The target is a secreted RxLR effector peptide protein from Haemonchus contortus.

Target sequence: MHPGMFLVFGVLLLTSSVLSKNDNLDTIYKAIKDIIGFDQNELMKIREAVIAKKFGKQDHRLDSNLEKRRHDFVQTAKSLPRDARRFMYSLIHSGLNPKSKRPHFFKSWNRLESKYRGKISKDSCSILLKKFPGLAKYKICTA

Starting binder sequence: DFFFIILAIIDFLSEEEFVDILDFQVENPSTSLEDLVYRILKKENPNVTKEEVKDFLYPFEFFSDN

Predicted starting complex, target first:
Amino acid sequence: MHPGMFLVFGVLLLTSSVLSKNDNLDTIYKAIKDIIGFDQNELMKIREAVIAKKFGKQDHRLDSNLEKRRHDFVQTAKSLPRDARRFMYSLIHSGLNPKSKRPHFFKSWNRLESKYRGKISKDSCSILLKKFPGLAKYKICTA
Amino acid sequence: DFFFIILAIIDFLSEEEFVDILDFQVENPSTSLEDLVYRILKKENPNVTKEEVKDFLYPFEFFSDN
């Protein structure tokens, strides 16, 4: 079992005291699930598929459903207006690299909200909300 | 594919470098992966060389078929 996968899974299974210390991380995983549709386990599987391919140990370990959804996300993100696309790349990065060398990266959904709220054009937000309707739950595209 | 290749080096990138690389690729699809990574890394690492970037990417070259 890979340490990163086990640590992330173990943190989710441990106690509420651990969850309270990682509230911002749990909030970001909830946002990624609500907006993009990947839960924490799926994000780790995507990252592990890359590692496994690098070492030649296994063929791509993503099941066909997860691989299709990953591919669809990548293609959808590429089709977005630039401001919307950069937000989506920041969002998925938060789930794929929770241990950023930047001191604030894994800390919070609040960091992403502060950076992008009011910074995405009205037209880009309309496109985002059509493609990612779960975003309506969050304060990125609200006045 | 390109996303997987950049994901393979995610630990060596800041969030802004990750976002910049992926965004730049969309805006400049003819730019090679090596040139793209070099241009983005050079912003904060002015002494980086293309040879270093090539060596850095070498373990991931088999991803290029995607």

All structures and binding outcomes here are computer predictions, and none has been measured.

## Asp11 and Leu22

What happens when the starting binder, the initial reference, takes D11N and L22Y? Asp11, in its first helix, forms a salt bridge with target Arg47, and Leu22, in its second, rests against target Tyr89.

The pair is computed to be strongly unfavorable, leaving no reliable bound structure. Asparagine lacks the charge that attracts arginine, and tyrosine may crowd Tyr89, so either could be responsible.

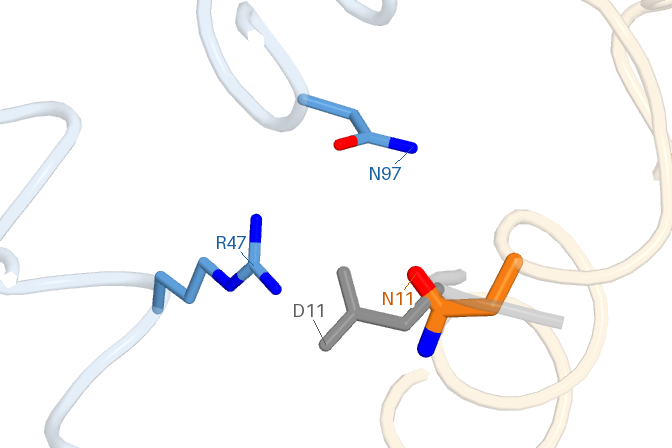
D11N is overlaid on the earlier pose near target Arg47 and Asn97, with the old side chain gray, the new one orange and target residues blue. In every panel, a dashed line is a polar contact in that particular model; a bond that most other predictions lack is treated as absent in the text.

## Phe12 and Glu16

How does the binder fare with F12R and E16Y? Phe12 only grazes target Lys101, while Glu16, in the second helix, pairs with target Arg86 and Lys115.

This variant is computed to be very unfavorable, and its placement is uncertain. Removing an acid and adding a base plausibly both work against this positively charged surface.

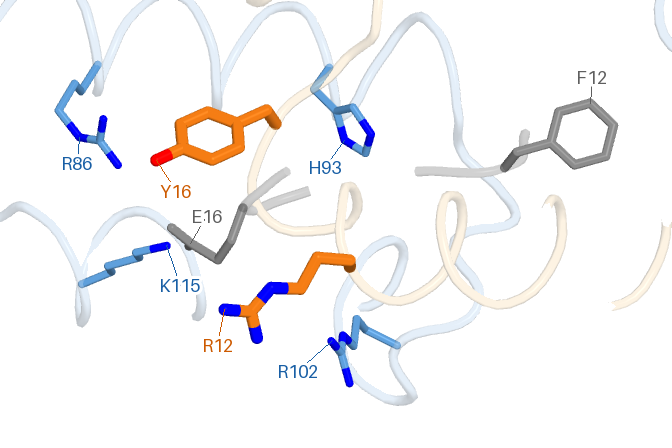
E16Y and F12R are overlaid on the earlier pose beside target Arg86, His93, Arg102 and Lys115.

## Phe4 and Phe62

What do F4M and F62H do? Phe4, in the first helix, lies against target Val50 and Arg70; Phe62, in a loop, brushes target Lys53.

Together they are computed to be favorable, and this variant becomes the reference. Met4 and His62 keep the same partners, so the contacts do not explain the gain. Flexible methionine may fit better than a rigid ring, but neither mutation is tested alone.

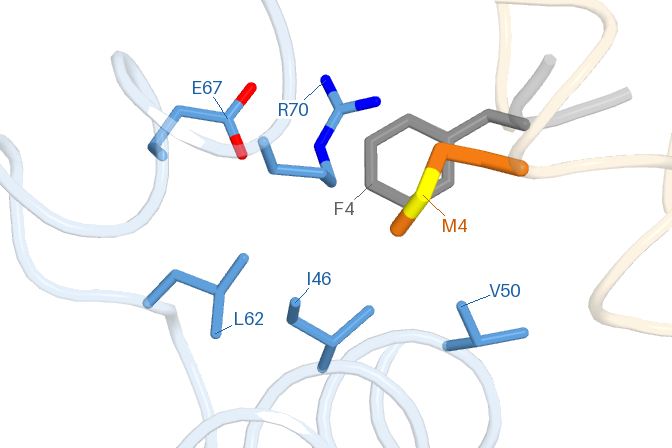
F4M is shown among target Ile46, Val50, Leu62, Glu67 and Arg70.

## Asp11 and Val26

What follows from D11L with V26E? Asp11 pairs with target Arg47, and Val26, in the second helix, sits against target Lys78 and Arg85.

The result is computed to be highly unfavorable, with no dependable binding arrangement. Glutamate might seem suited to those basic neighbors, but any benefit could be hidden by the loss of Asp11's charge.

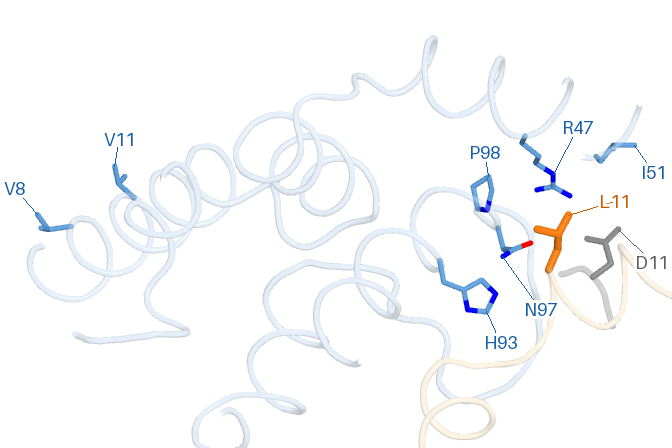
D11L appears with target residues including Arg47, Ile51 and Asn97.

## Phe3 and Pro59

How do F3L and P59V compare with the reference? The binder's Phe3 leans on target Val74, whereas Pro59, in the fourth helix, has no lasting target contact.

They are computed to be sharply unfavorable, and the complex cannot be modelled with confidence. Leucine may cover less hydrophobic surface than the ring does, though replacing proline could also alter the binder's shape.

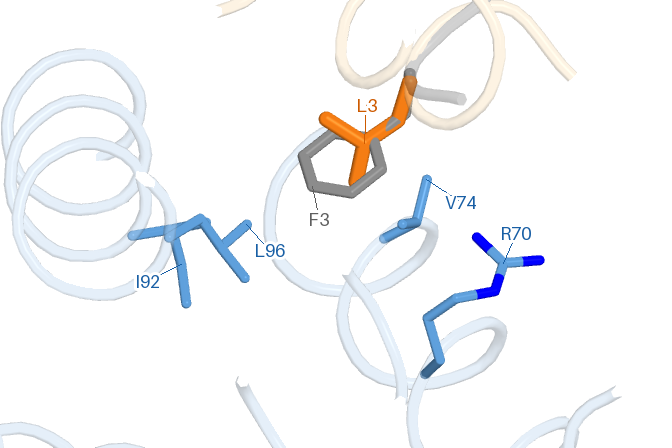
F3L is shown near target Arg70, Val74, Ile92 and Leu96.

## Phe3 and Phe18

What about F3S together with F18L? Phe3 meets target Val74, and Phe18, in the second helix, lies against target His93.

Replacing both rings is computed to be strongly unfavorable, and no clear pose emerges. Small, polar serine offers valine little, and leucine cannot stack with histidine as an aromatic ring can. Either loss might matter.

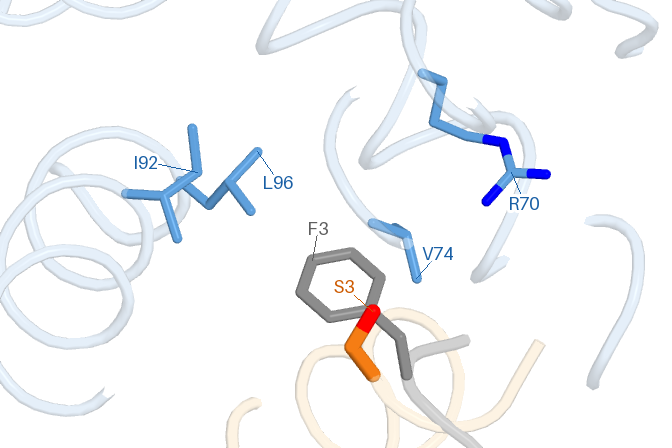
F3S is drawn with target Arg70, Val74, Ile92 and Leu96.

## Glu15 and Asp23

What comes of E15L and D23E in the second helix? Glu15 hydrogen-bonds to target Ser90, contacts His93 and pairs with Lys107. Asp23 forms salt bridges with target Arg82, Arg85 and Arg86.

The combination is computed to be very unfavorable, with no trustworthy pose. Leucine cannot make Glu15's polar interactions, and glutamate, though still acidic, may be too long for the arginine cluster.

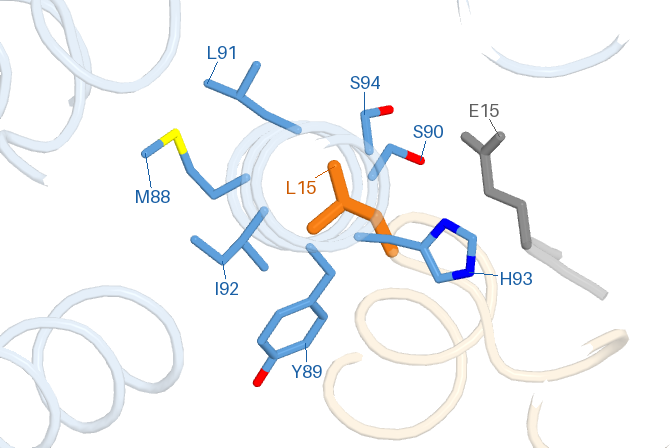
E15L is overlaid on the earlier pose near target Tyr89, Ser90 and His93.

## Phe24 and Gln25

What is the effect of F24L and Q25L? In the binder's second helix, Phe24 has no consistent target partner, and Gln25 just reaches target Lys78.

These mutations are computed to be about neutral and are not kept. Leu24 grazes target Arg82, Leu25 makes no persistent contact, and binder Glu15 loses its salt bridge to target Lys107. Both positions, and that bridge, appear peripheral.

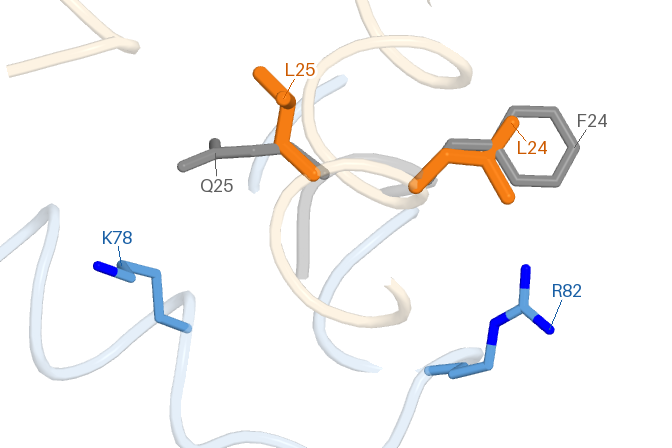
F24L and Q25L are shown beside target Lys78 and Arg82.

## Asp11 and Phe60

What if D11L is paired with F60Q? Asp11 bridges to target Arg47, and Phe60, in the fourth helix, rests on target Lys54.

This pairing is computed to be highly unfavorable, leaving the binding mode unresolved. Asp11 has now been replaced alongside different partners with the same result, which suggests that its charge matters.

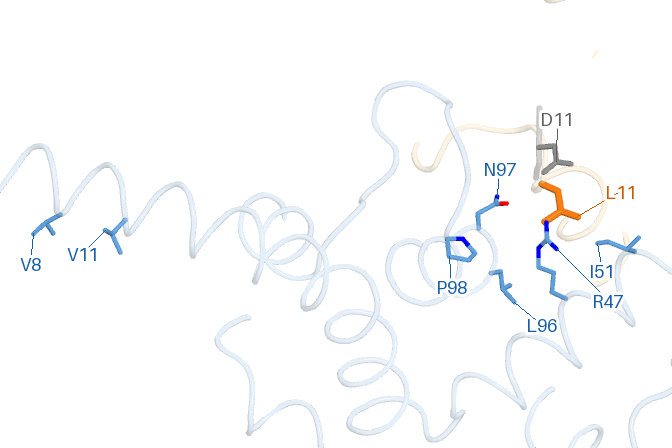
D11L is drawn near target Arg47, Ile51, Leu96 and Asn97.

## Phe12 and Leu36

What do F12H and L36I bring? In the reference, neither Phe12 in the first helix nor Leu36 in the third stays in contact with the target.

The variant is computed to be favorable and becomes the reference, carrying F4M and F62H along. His12 and Ile36 also lack stable target contacts, so the interface offers no explanation. An effect on the binder's own fold is possible.

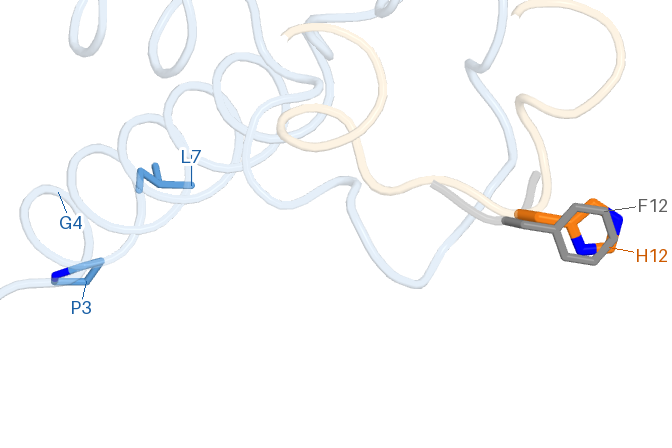
F12H is shown with the target's Pro3, Gly4 and Leu7.

## Ile10 and Phe60

How does the binder respond to I10K and F60Y? Ile10, in the first helix, nestles against target His93, Leu96 and Asn97, with a backbone hydrogen bond to Asn97. Phe60 lies on target Lys54.

The change is computed to be unfavorable. Lys10 still meets His93 and Leu96 and hydrogen-bonds to the Leu96 backbone, but loses Asn97. Tyr60 keeps its packing and adds a hydrogen bond to Lys54. Losing Asn97 may cost more than the new bonds return.

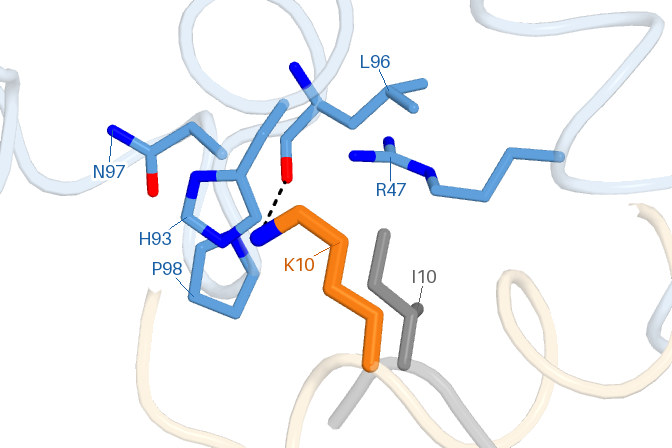
I10K appears among target Arg47, His93, Leu96, Asn97 and Pro98.

## Val26 and Phe63

What happens with V26Y and F63I? Val26 contacts target Lys78 and Arg85. Phe63, in a loop, rests on target Lys53 and Lys54 and has a backbone hydrogen bond to Lys53.

These are computed to be strongly unfavorable, and the binder shifts. Tyr26 retains only Arg85, and Ile63 only the packing on Lys53. Binder Ala8 replaces Leu7 against target Val50, while binder Leu13 and Phe18 gain contacts with target His93 and Tyr89, respectively. Extra bulk at 26 or the missing ring at 63 could drive the movement.

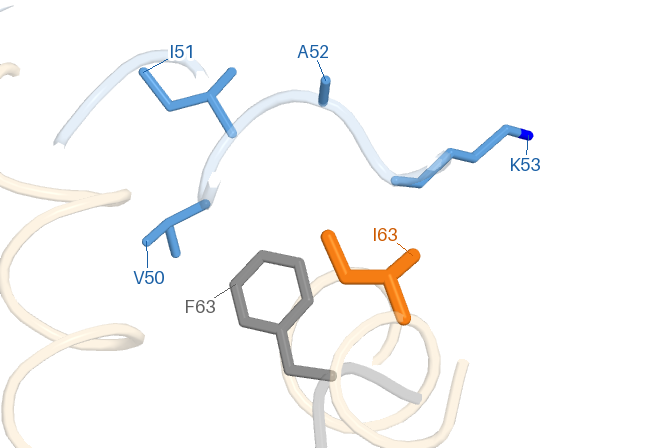
F63I is shown near target Val50, Ile51, Ala52 and Lys53, with the old binder overlaid on the new pose.

## Met4 and Ile10

Where do M4L and I10E lead? Met4 lies against target Val50 and Arg70, and Ile10 against target His93, Leu96 and Asn97.

This variant is computed to be sharply unfavorable, with no convincing bound structure. A carboxylate may sit poorly beside Leu96, or branched leucine may fit position 4 less well than methionine or phenylalanine.

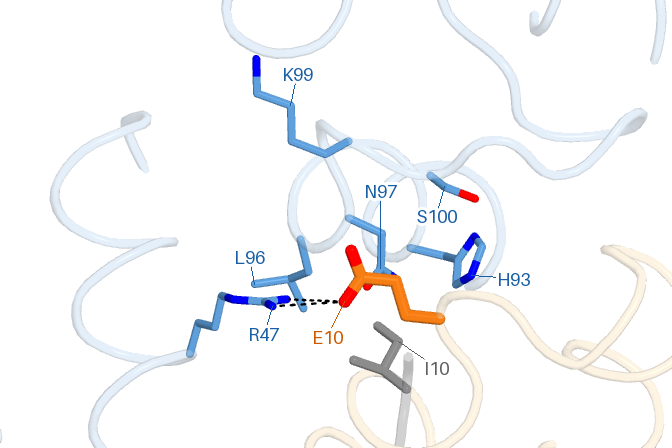
I10E is drawn with target residues including Arg47, His93, Leu96 and Asn97.

## Phe3 and Glu16

What results when F3L joins E16Y? In the current reference, Phe3 contacts target Val74 and Glu16 pairs with target Lys115.

The two are computed to be very unfavorable, and the binder's position is indeterminate. Each has also appeared in another much poorer variant, hinting that the ring and the acid are both useful, though neither is isolated.

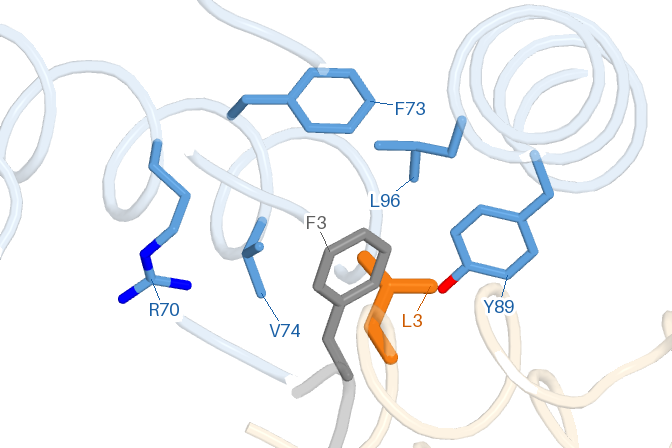
F3L is shown near target Arg70, Phe73, Val74, Tyr89 and Leu96.

## Glu15 and Val19

How do E15R and V19E fare? Glu15 hydrogen-bonds to target Ser90 and touches His93, while Val19, a helical turn away, tucks against target Arg86, Tyr89 and Ser90.

They are computed to be highly unfavorable, yielding no reliable pose. Arginine brings positive charge to an already basic surface, and glutamate may bury a charge where compact valine fits.

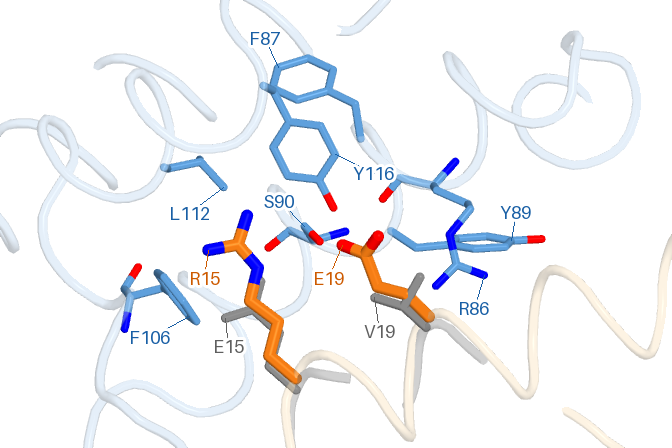
E15R and V19E are overlaid on the earlier pose near target Arg86, Tyr89 and Ser90.

## Phe60 and Phe63

What about F60E with F63Y? Both binder rings rest on target Lys54, and Phe63 also contacts target Lys53, including through a backbone hydrogen bond.

The exchange is computed to be roughly neutral, so the reference stands. Glu60 has no lasting partner, and Tyr63 keeps only Lys54. Meanwhile, binder Pro59 reaches Lys54 and binder Phe3 gains target Leu96. The ring at 60 seems dispensable, perhaps because other contacts compensate.

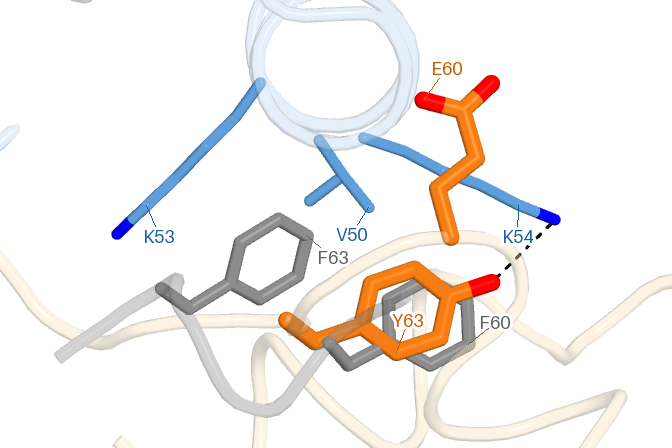
F63Y and F60E appear beside target Val50, Lys53 and Lys54.

## Asp11 and Asp23

What do D11F and D23Q do? Asp11 pairs with target Arg47, and Asp23 with target Arg82, Arg85 and Arg86.

Removing both acids is computed to be strongly unfavorable, and the complex is left ill-defined. Neither replacement can form a salt bridge, so the first and second helices probably each lose an electrostatic anchor.

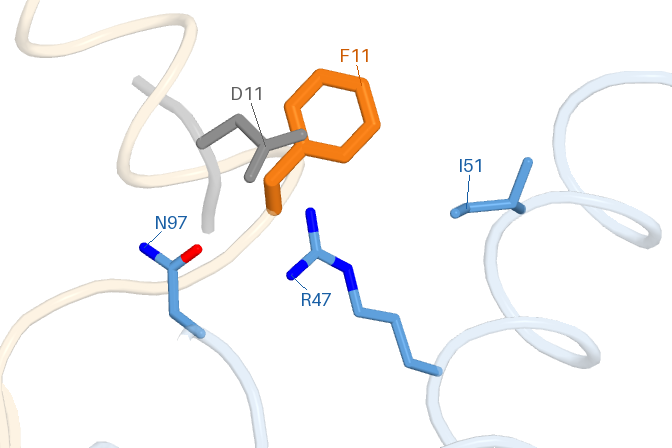
D11F is overlaid on the earlier pose near target Arg47, Ile51 and Asn97.

## Val19 and Gln25

What is the outcome of V19W and Q25W? Val19 sits against target Arg86, Tyr89 and Ser90, whereas Gln25 only skims target Lys78.

The tryptophans are computed to be very unfavorable, with no dependable placement of the binder. Since position 25 accepts leucine in an earlier variant, crowding at the more enclosed position 19 is the likelier cause.

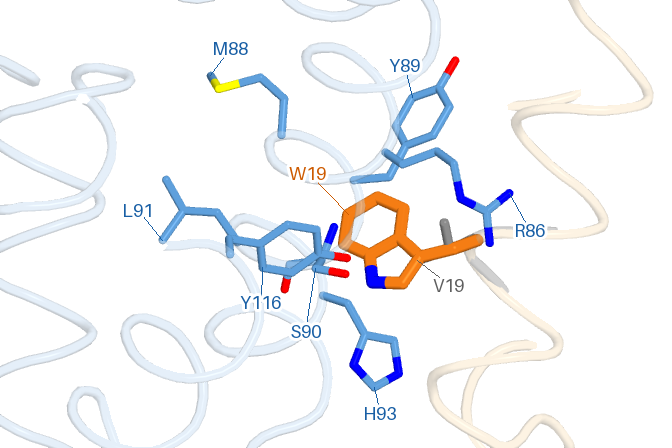
V19W is overlaid on the earlier pose among target residues including Arg86, Tyr89, Ser90 and His93.

## Ala8 and Ile10

How do A8G and I10R affect the first helix? Ala8 lightly touches target Val50 and Lys54, and Ile10 contacts target His93, Leu96 and Asn97.

The pair is computed to be essentially neutral and is not adopted. Gly8 makes a backbone hydrogen bond to Lys54. Arg10 keeps only Asn97 and lies near the like charge of target Arg47. Binder Phe3 and Pro59 gain target Ile92 and Lys54, respectively, while binder Asp23 stops packing against target Arg82. Gains may offset losses, and position 10 evidently can hold a charged residue.

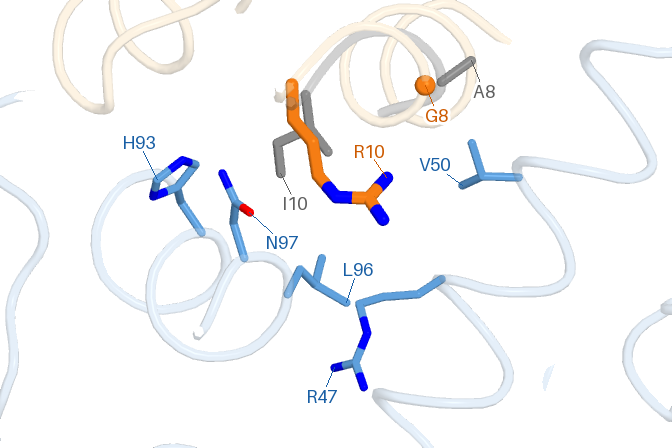
I10R and A8G are shown with target Arg47, Val50, His93, Leu96 and Asn97.

## The resulting design

The best design carries F4M, F12H, L36I and F62H. It is predicted to bind better than the start, with a confidently modelled interface.

Final binder sequence: DFFMIILAIIDHLSEEEFVDILDFQVENPSTSLEDIVYRILKKENPNVTKEEVKDFLYPFEHFSDN

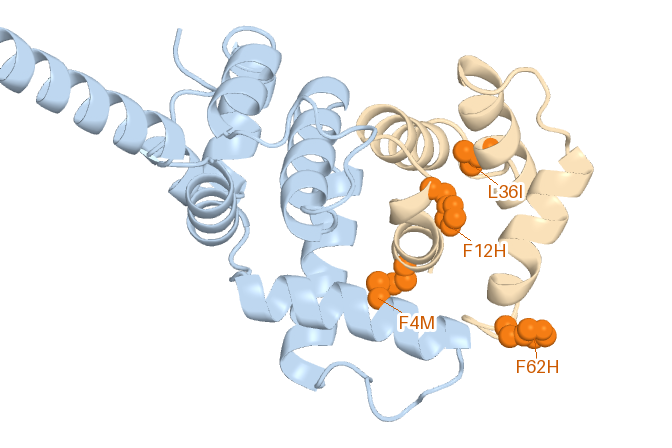
The whole final complex shows the target in pale blue, the binder in pale orange and the side chains that differ from the start as orange spheres.

## What this target wants

Mutations always come in pairs here, so preferences at single positions are inferences. The predictions favor a binder that meets this basic surface with acids: Asp11 at target Arg47, Glu16 at Lys115, and Asp23 among Arg82, Arg85 and Arg86. Binder Glu15 adds a hydrogen bond to target Ser90. Binder Asp1, Asp20 and Glu27 also form salt bridges, but are never varied.

Between the charges, the predictions favor well-fitted nonpolar side chains. In the first helix, Phe3, Met4, Leu7 and Ile10 cover target Val74, Val50 and Leu96. In the second, Phe18 and Leu22 meet target His93 and Tyr89, with compact valines at 19 and 26. An aromatic residue at binder position 63 appears to suit target Lys54, while positions 24, 25 and 60 tolerate some change.

The changes to avoid, by these predictions, are removing the acids at binder positions 11, 15, 16 and 23, shrinking the ring at 3, and putting bulk or charge at 19 and 26.